Scientist: One lysine on the target hydrogen-bonds to the binder's backbone near the end of its chain. It belongs to an antitoxin SocA-like Panacea domain-containing protein from Lactobacillaceae.

The target sequence is: MTMFDAKQIANWFLAKHKAMMIEDDAIDPMTQMKLHKLLYYAQGVYLAVSDDRLFSNDILHWDHGPVVEEVFQEYKGRKSIDDDITEHQLSDFRTVNSDEMVNSVLEAVYDKYAEYSGSQLRNMTHSERPWMETKHNEVIPVELIRDYFKSEVVE

The starting minibinder, 64 residues long, is: RRTAAAPWLTEAQRQHIEQFFEDVSAKPSPFERIRQLLEANAEEIGYEKAAEYLDFLQRFEDSR

The predicted pose of the binder on its target:
Amino acid sequence: MTMFDAKQIANWFLAKHKAMMIEDDAIDPMTQMKLHKLLYYAQGVYLAVSDDRLFSNDILHWDHGPVVEEVFQEYKGRKSIDDDITEHQLSDFRTVNSDEMVNSVLEAVYDKYAEYSGSQLRNMTHSERPWMETKHNEVIPVELIRDYFKSEVVE
Amino acid sequence: RRTAAAPWLTEAQRQHIEQFFEDVSAKPSPFERIRQLLEANAEEIGYEKAAEYLDFLQRFEDSR
């Protein structure tokens, strides 16, 4: 199965969200906090329906919830991400979409969670075992994420 | 067309948006698509394992 870089999955969400904003001008720009939570939920859902990692990058326990450091560095200092989508980002979007299961999982995660604010998603992750059972700035074990999603209701 | 009303878009962005909306109009929900993929591949996955994935998917779809 194909395993992606988290920046590719982030670009999928950014391109998807930008398309939604063009369709509905009431939709606010993606925030970095929301992007990281979408990445976390995407990894967890994919683990639960495939036992495979969606992306190879570690997810860390930070005070504001799970974070992918490589994506954080890409958008360092940004709360809101409203840039025009680049050709590289569109290329990543198309590459990720070539896997039908991955595309369907990402669409499901977006549909389920994109309506929540970044703060709401952060608060949800604070009550979930993967974040609660991992120490500050440590890697959240993939097995802990997988086991949580498989056995417990995601909220 | 919504892309025609947004003249600040690049041609690549316009094509992306047009292709995206053209493709979604007849698709089942993403949850149903995952279900169909799991069911279609259940023999290869293993029926017990596929059942576990489908159980998760149902709980995920039903959650808030």

Colleague: That is target Lys112. Every structure and binding effect here is a prediction, presumably a sensible guess, but never a measurement.

Scientist: The first step changes binder Pro30 to Asp, Phe31 to Met and Arg59 to Glu. On the target, Pro30 touches Glu107 and Ala108, Phe31 touches Ala108 and Lys112, and Arg59 hydrogen-bonds to the backbone of Lys150 and Glu152. What happens?

Colleague: Predicted affinity decreases sharply, with no reliable binding arrangement. No single mutation can be blamed. The start remains the template, our best design so far.

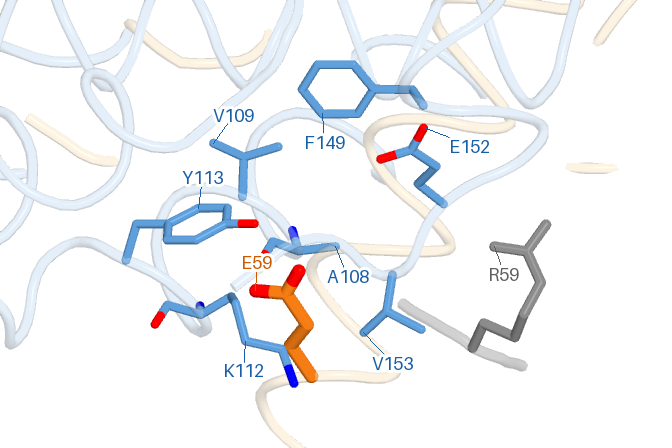
Arg59 to Glu is overlaid on the template's pose near target Glu152, with the old side chain gray, the new orange and target residues blue. Each close-up shows one of several predicted models, with close polar atoms joined by dashes; only those that persist from model to model count as bonds in the text.

Scientist: What about Leu37 to Ser? This leucine in the binder's second helix rests against target Glu100 and Met101.

Colleague: There is a large decrease in predicted affinity, and the binder's placement becomes uncertain. Serine is probably too small and polar to cover the methionine.

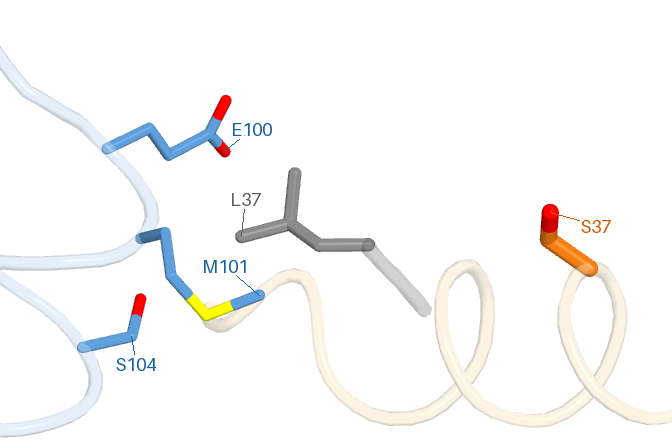
Leu37 to Ser is overlaid on the template's pose beside target Glu100 and Met101.

Scientist: And Phe56 to Tyr, in the third helix, where the ring meets target Val45, Ala48, Val49 and Phe149?

Colleague: Predicted affinity decreases greatly, leaving no trustworthy complex. Burying a hydroxyl among those nonpolar residues is likely costly.

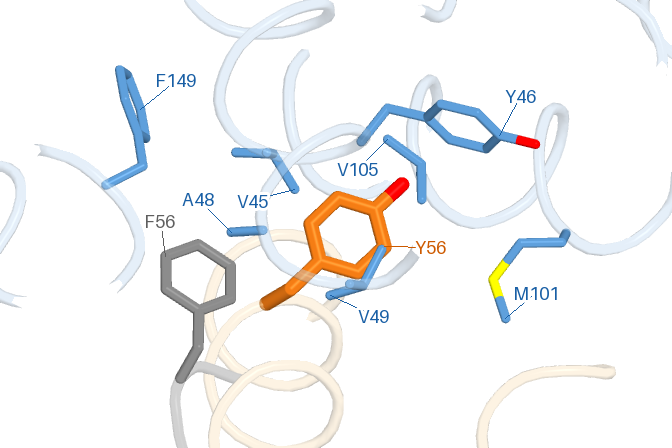
Phe56 to Tyr is overlaid on the template's pose among target Val45, Ala48, Val49 and Phe149.

Scientist: Next come Ile17 to Val, Leu37 to Arg and Tyr53 to Gln. Ile17 touches target Ile22, Leu37 covers Glu100 and Met101, and Tyr53 lies against Val49 while hydrogen-bonding to Asp51 and Ser50's backbone.

Colleague: Together they decrease predicted affinity steeply, and no dependable pose emerges. Given the serine result, losing Leu37 may contribute, but this step cannot isolate it.

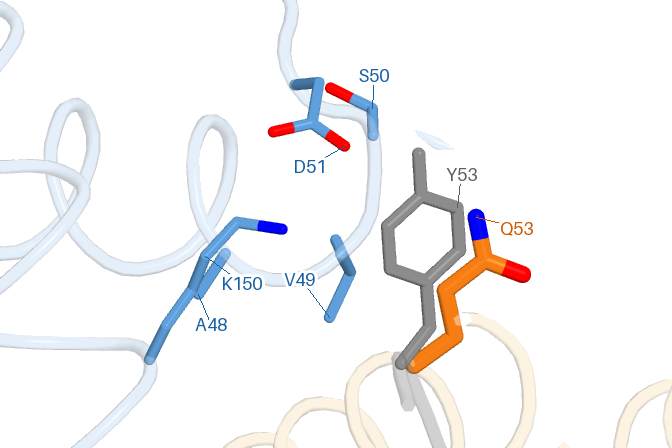
Tyr53 to Gln is overlaid on the template's pose near target Val49, Ser50 and Asp51.

Scientist: How about Phe21 to His, Tyr53 to Ser and Phe60 to Glu? Tyr53 has those same partners, Phe21 touches target Glu23, and Phe60 sits among target Val45, Ala108, Val109, Lys112 and Tyr113.

Colleague: Predicted affinity again decreases sharply, without a credible pose. Charge may be unwelcome in Phe60's largely nonpolar surroundings, though any of the three could matter.

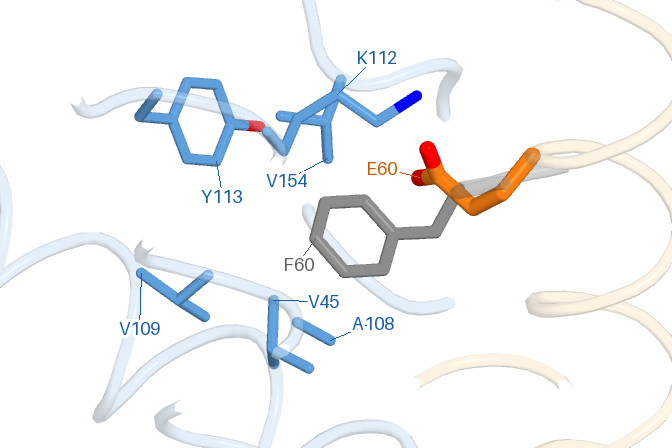
Phe60 to Glu is overlaid on the template's pose among target Val45, Val109 and Tyr113.

Scientist: What does His16 to Glu do? This first-helix histidine contacts target Ala15, Leu90 and Phe93.

Colleague: It increases predicted affinity and enters the template. Glu16 forms a salt bridge with target Arg94, while binder Phe20 trades target Ala19 and Met20 for Phe93. Either the charge pairing or the repacking might help.

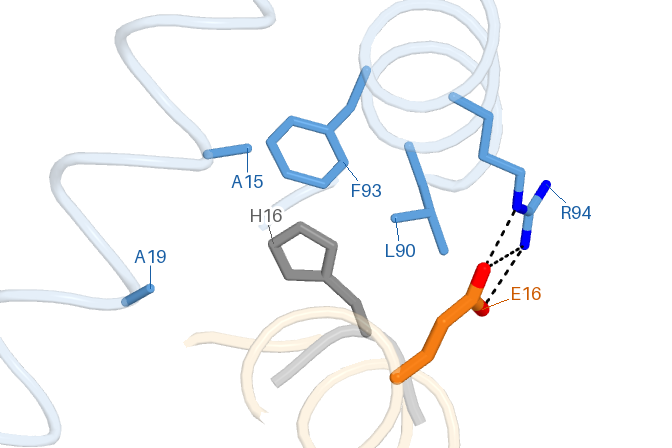
His16 to Glu appears with target Leu90, Phe93 and Arg94.

Scientist: Then Ile17 to Leu? In this template, the isoleucine touches target Leu90.

Colleague: Predicted affinity increases, so Leu17 is carried forward. It reaches target Lys18, Ala19, Ile22 and Phe93, and binder Glu18 and Val24 gain contacts too. Branching farther from the backbone probably suits both the helix and this patch.

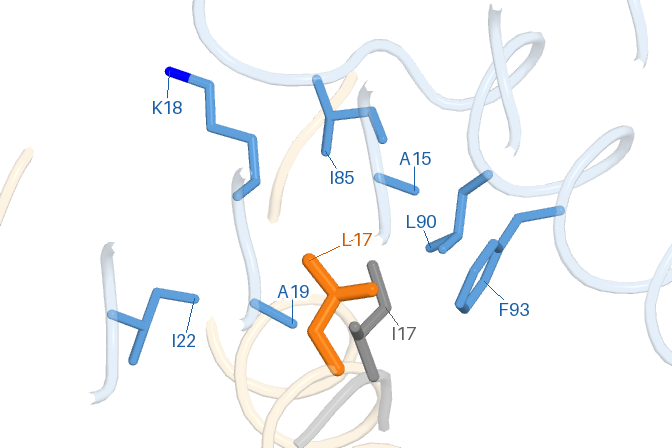
Ile17 to Leu is shown among target Lys18, Ala19, Ile22 and Phe93.

Scientist: And Arg59 to Lys? The arginine now touches target Val153 and hydrogen-bonds to Lys150's backbone.

Colleague: Predicted affinity holds about steady, and the template stays. Lysine touches target Val154 instead, suggesting that the hydrogen bond is dispensable.

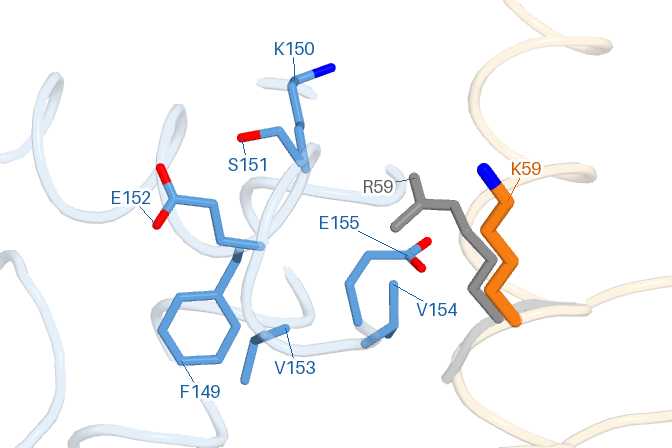
Arg59 to Lys appears beside target Lys150, Val153 and Val154.

Scientist: What follows from Glu16 to Gly, at the salt bridge with target Arg94?

Colleague: A large decrease in predicted affinity. Glycine hardly reaches Arg94, and binder Leu17 and Glu18 lose target Ile22. Besides removing the bridge, glycine may loosen the helix.

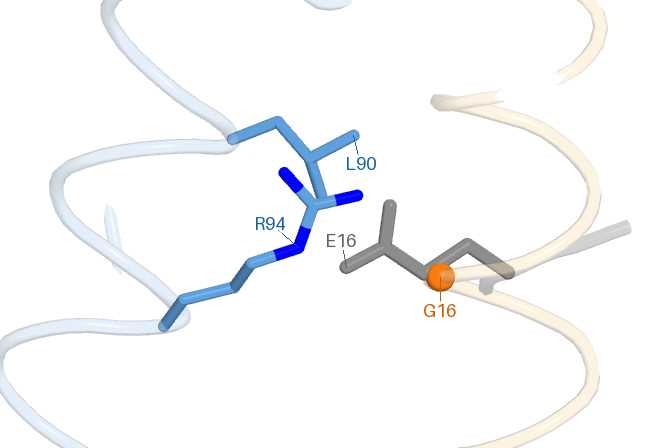
Glu16 to Gly is shown with target Leu90 and Arg94.

Scientist: Suppose we take Leu17 to Phe, where leucine meets target Lys18, Ala19, Ile22 and Phe93.

Colleague: Predicted affinity decreases, so leucine stays. The ring keeps Ala19 and Ile22 but exchanges the others for target Ala15 and Leu90. Binder Glu18 and Val24 lose contacts, perhaps because the extra bulk shifts the helix.

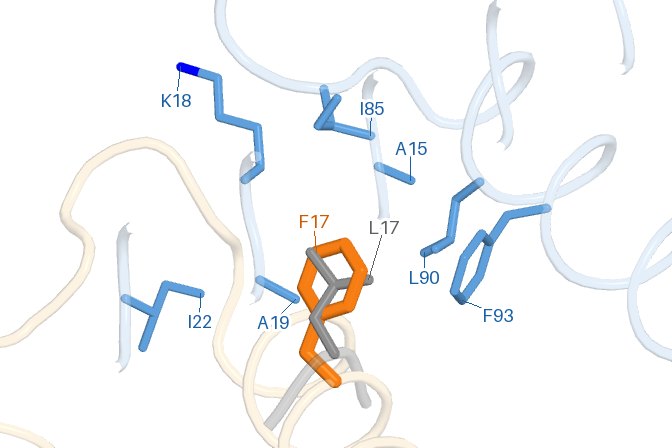
Leu17 to Phe appears among target Ala15, Ala19, Ile22 and Leu90.

Scientist: The next step combines Trp8 to Gly, Phe20 to Tyr and Phe21 to Val. Trp8, in a loop, touches target Asp84, Phe20 touches Phe93, and Phe21 touches Met20 and Glu23.

Colleague: Predicted affinity increases, and all three join the template. Tyr20 keeps Phe93 and hydrogen-bonds to target Asn103 and Glu107. Val21 meets target Ala19 and Glu23, while Gly8 only grazes Asp84. A hydroxyl finding polar partners is a plausible benefit, but the credit cannot be divided.

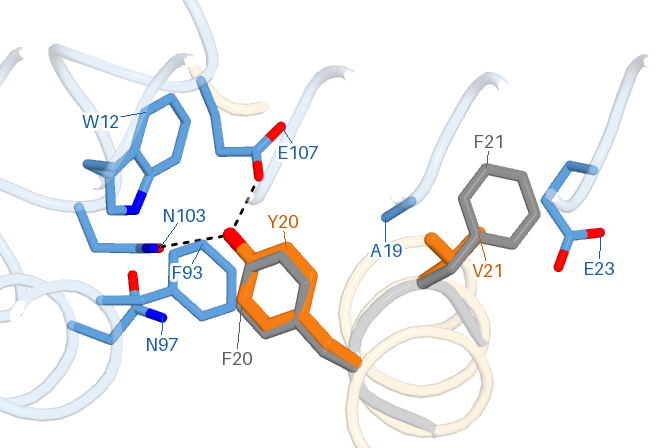
Phe20 to Tyr and Phe21 to Val appear with target Ala19, Glu23, Phe93, Asn103 and Glu107.

Scientist: What about Glu16 to Ala? The glutamate still pairs with target Arg94.

Colleague: Predicted affinity is essentially unchanged, and Glu16 stays. Alanine scarcely contacts target Leu90 or Arg94, so the bridge looks optional. Glycine's penalty more likely reflects helix flexibility, and the earlier gain may have come from removing histidine.

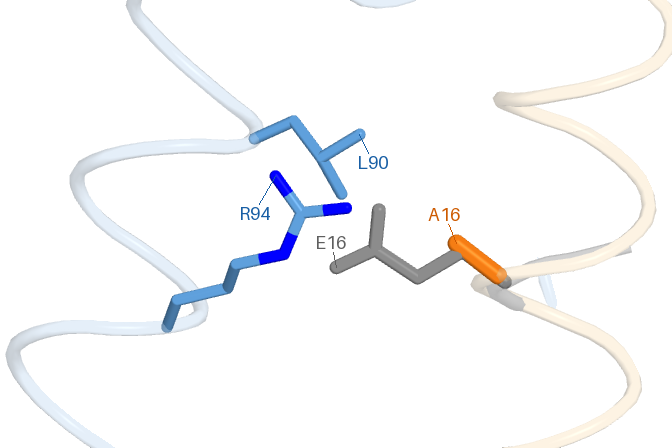
Glu16 to Ala is shown beside target Leu90 and Arg94.

Scientist: And Tyr53 to Arg, where tyrosine lies along target Val49, Ser50 and Asp51?

Colleague: The template stands, with predicted affinity about level. Arginine hydrogen-bonds to the backbone of Val49 and Ser50 and forms a salt bridge with Asp51, which binder Lys49 gives up. The exchanges may cancel.

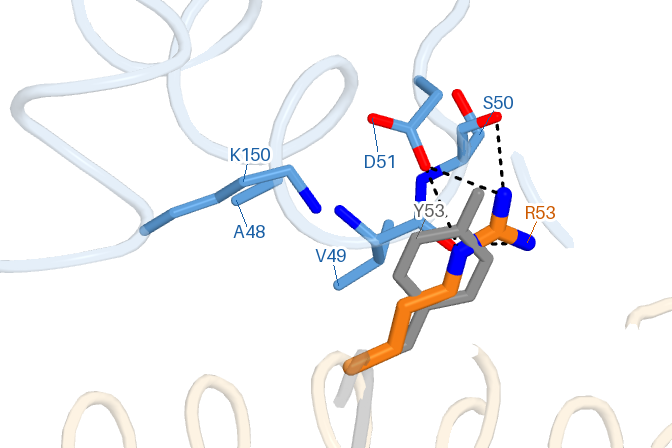
Tyr53 to Arg appears with target Val49, Ser50 and Asp51.

Scientist: How does Arg2 to Lys fare? This loop residue has no consistent target contact in the template.

Colleague: Predicted affinity hardly moves, so arginine remains. Lysine finds no lasting partner either, which probably explains it.

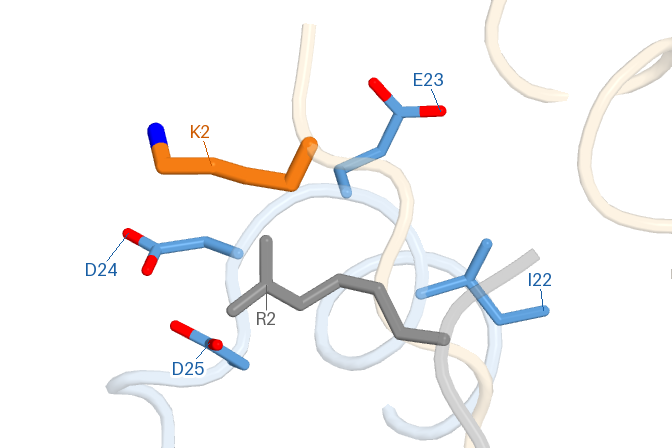
Arg2 to Lys is shown near target Glu23 and Asp25, with the old binder overlaid on the new pose.

Scientist: Then Phe56 to Ile? The ring contacts target Val45, Ala48, Val49, Phe149 and now Val153.

Colleague: There is no clear change in predicted affinity, and Phe56 is retained. Isoleucine touches target Ala48, Lys150 and Val154. Considering the tyrosine result, being nonpolar seems to matter more here than being aromatic.

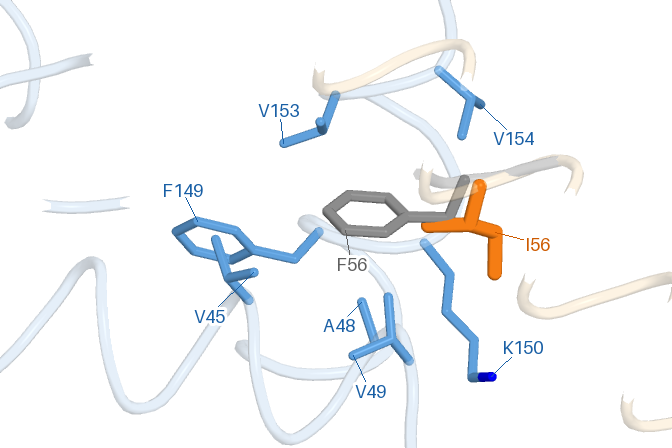
Phe56 to Ile appears among target Ala48, Phe149, Lys150 and Val154.

Scientist: What of Pro30 to Leu, Glu61 to Thr and Arg64 to Asp? Pro30 touches target Glu107 and Ala108, Glu61's backbone hydrogen-bonds to Lys112, and Arg64 forms a salt bridge with Asp111.

Colleague: Predicted affinity decreases greatly, so none is kept. Leu30 retains proline's partners, but Thr61 has no stable contact, Asp64 only brushes target Lys112, and binder Phe31 loses that lysine. A loosened chain end could be responsible, though losing proline's rigidity might also matter.

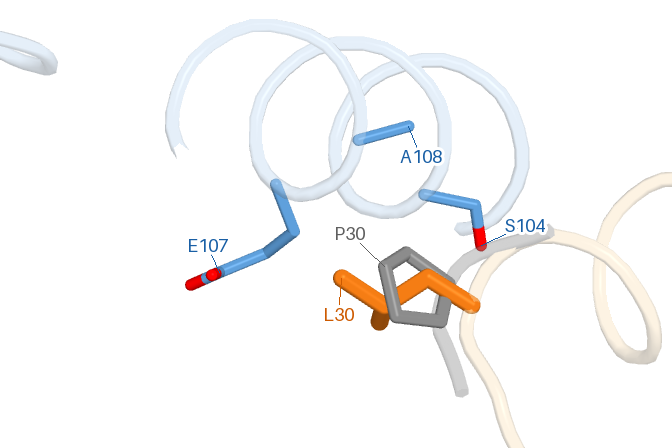
Pro30 to Leu is shown beside target Ser104, Glu107 and Ala108.

Scientist: And Phe60 to Leu? The ring now rests against target Val45, Val109, Lys112 and Tyr113.

Colleague: Predicted affinity stays much the same, and the template keeps Phe60. Leucine still meets Val45 and Tyr113 and preserves the backbone hydrogen bond to Lys112, which apparently suffices.

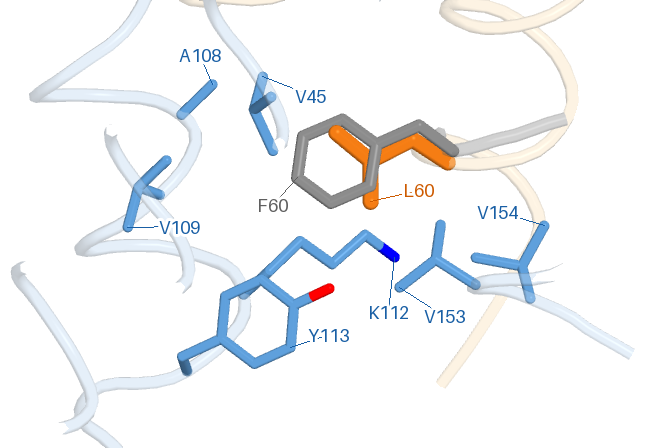
Phe60 to Leu appears among target Val45, Val109, Lys112 and Tyr113.

Scientist: Which design comes out best overall?

Colleague: The one carrying Trp8 to Gly, His16 to Glu, Ile17 to Leu, Phe20 to Tyr and Phe21 to Val. Its predicted affinity increases greatly over the start, and its interface is modelled with confidence.

Its sequence is: RRTAAAPGLTEAQRQELEQYVEDVSAKPSPFERIRQLLEANAEEIGYEKAAEYLDFLQRFEDSR

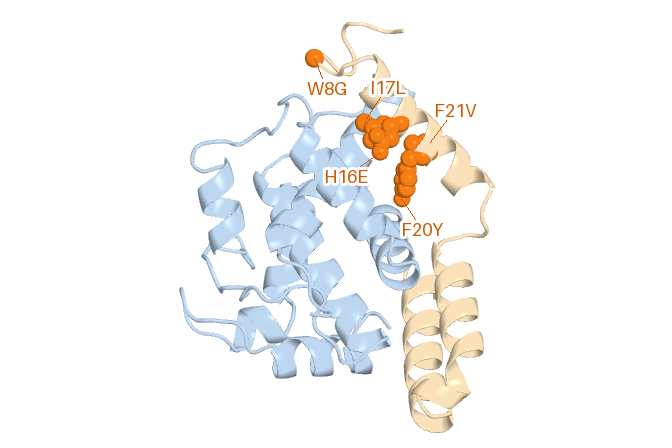
The whole complex shows the target in pale blue and the binder in pale orange, with side chains that differ from the start as orange spheres.

Scientist: So what does this target want from a binder?

Colleague: The predictions favor nonpolar contacts from all three helices. That means leucine at binder position 17 against target Ala19, Ile22 and Phe93, and leucine at 37 over target Met101. Around target Val45, Ala48 and Tyr113, they favor phenylalanine or isoleucine at binder position 56, and phenylalanine or leucine at 60.

Among polar contacts, tyrosine or arginine at 53 suits target Asp51. Binder Tyr20's hydrogen bonds and the chain end's hold on target Asp111 and Lys112 also look useful, though that evidence comes from combined mutations. Position 16 appears to need a good helix former more than a charge.

The predictions argue against glycine at 16, phenylalanine at 17, serine at 37 and tyrosine at 56, and less certainly against a negative charge at 60.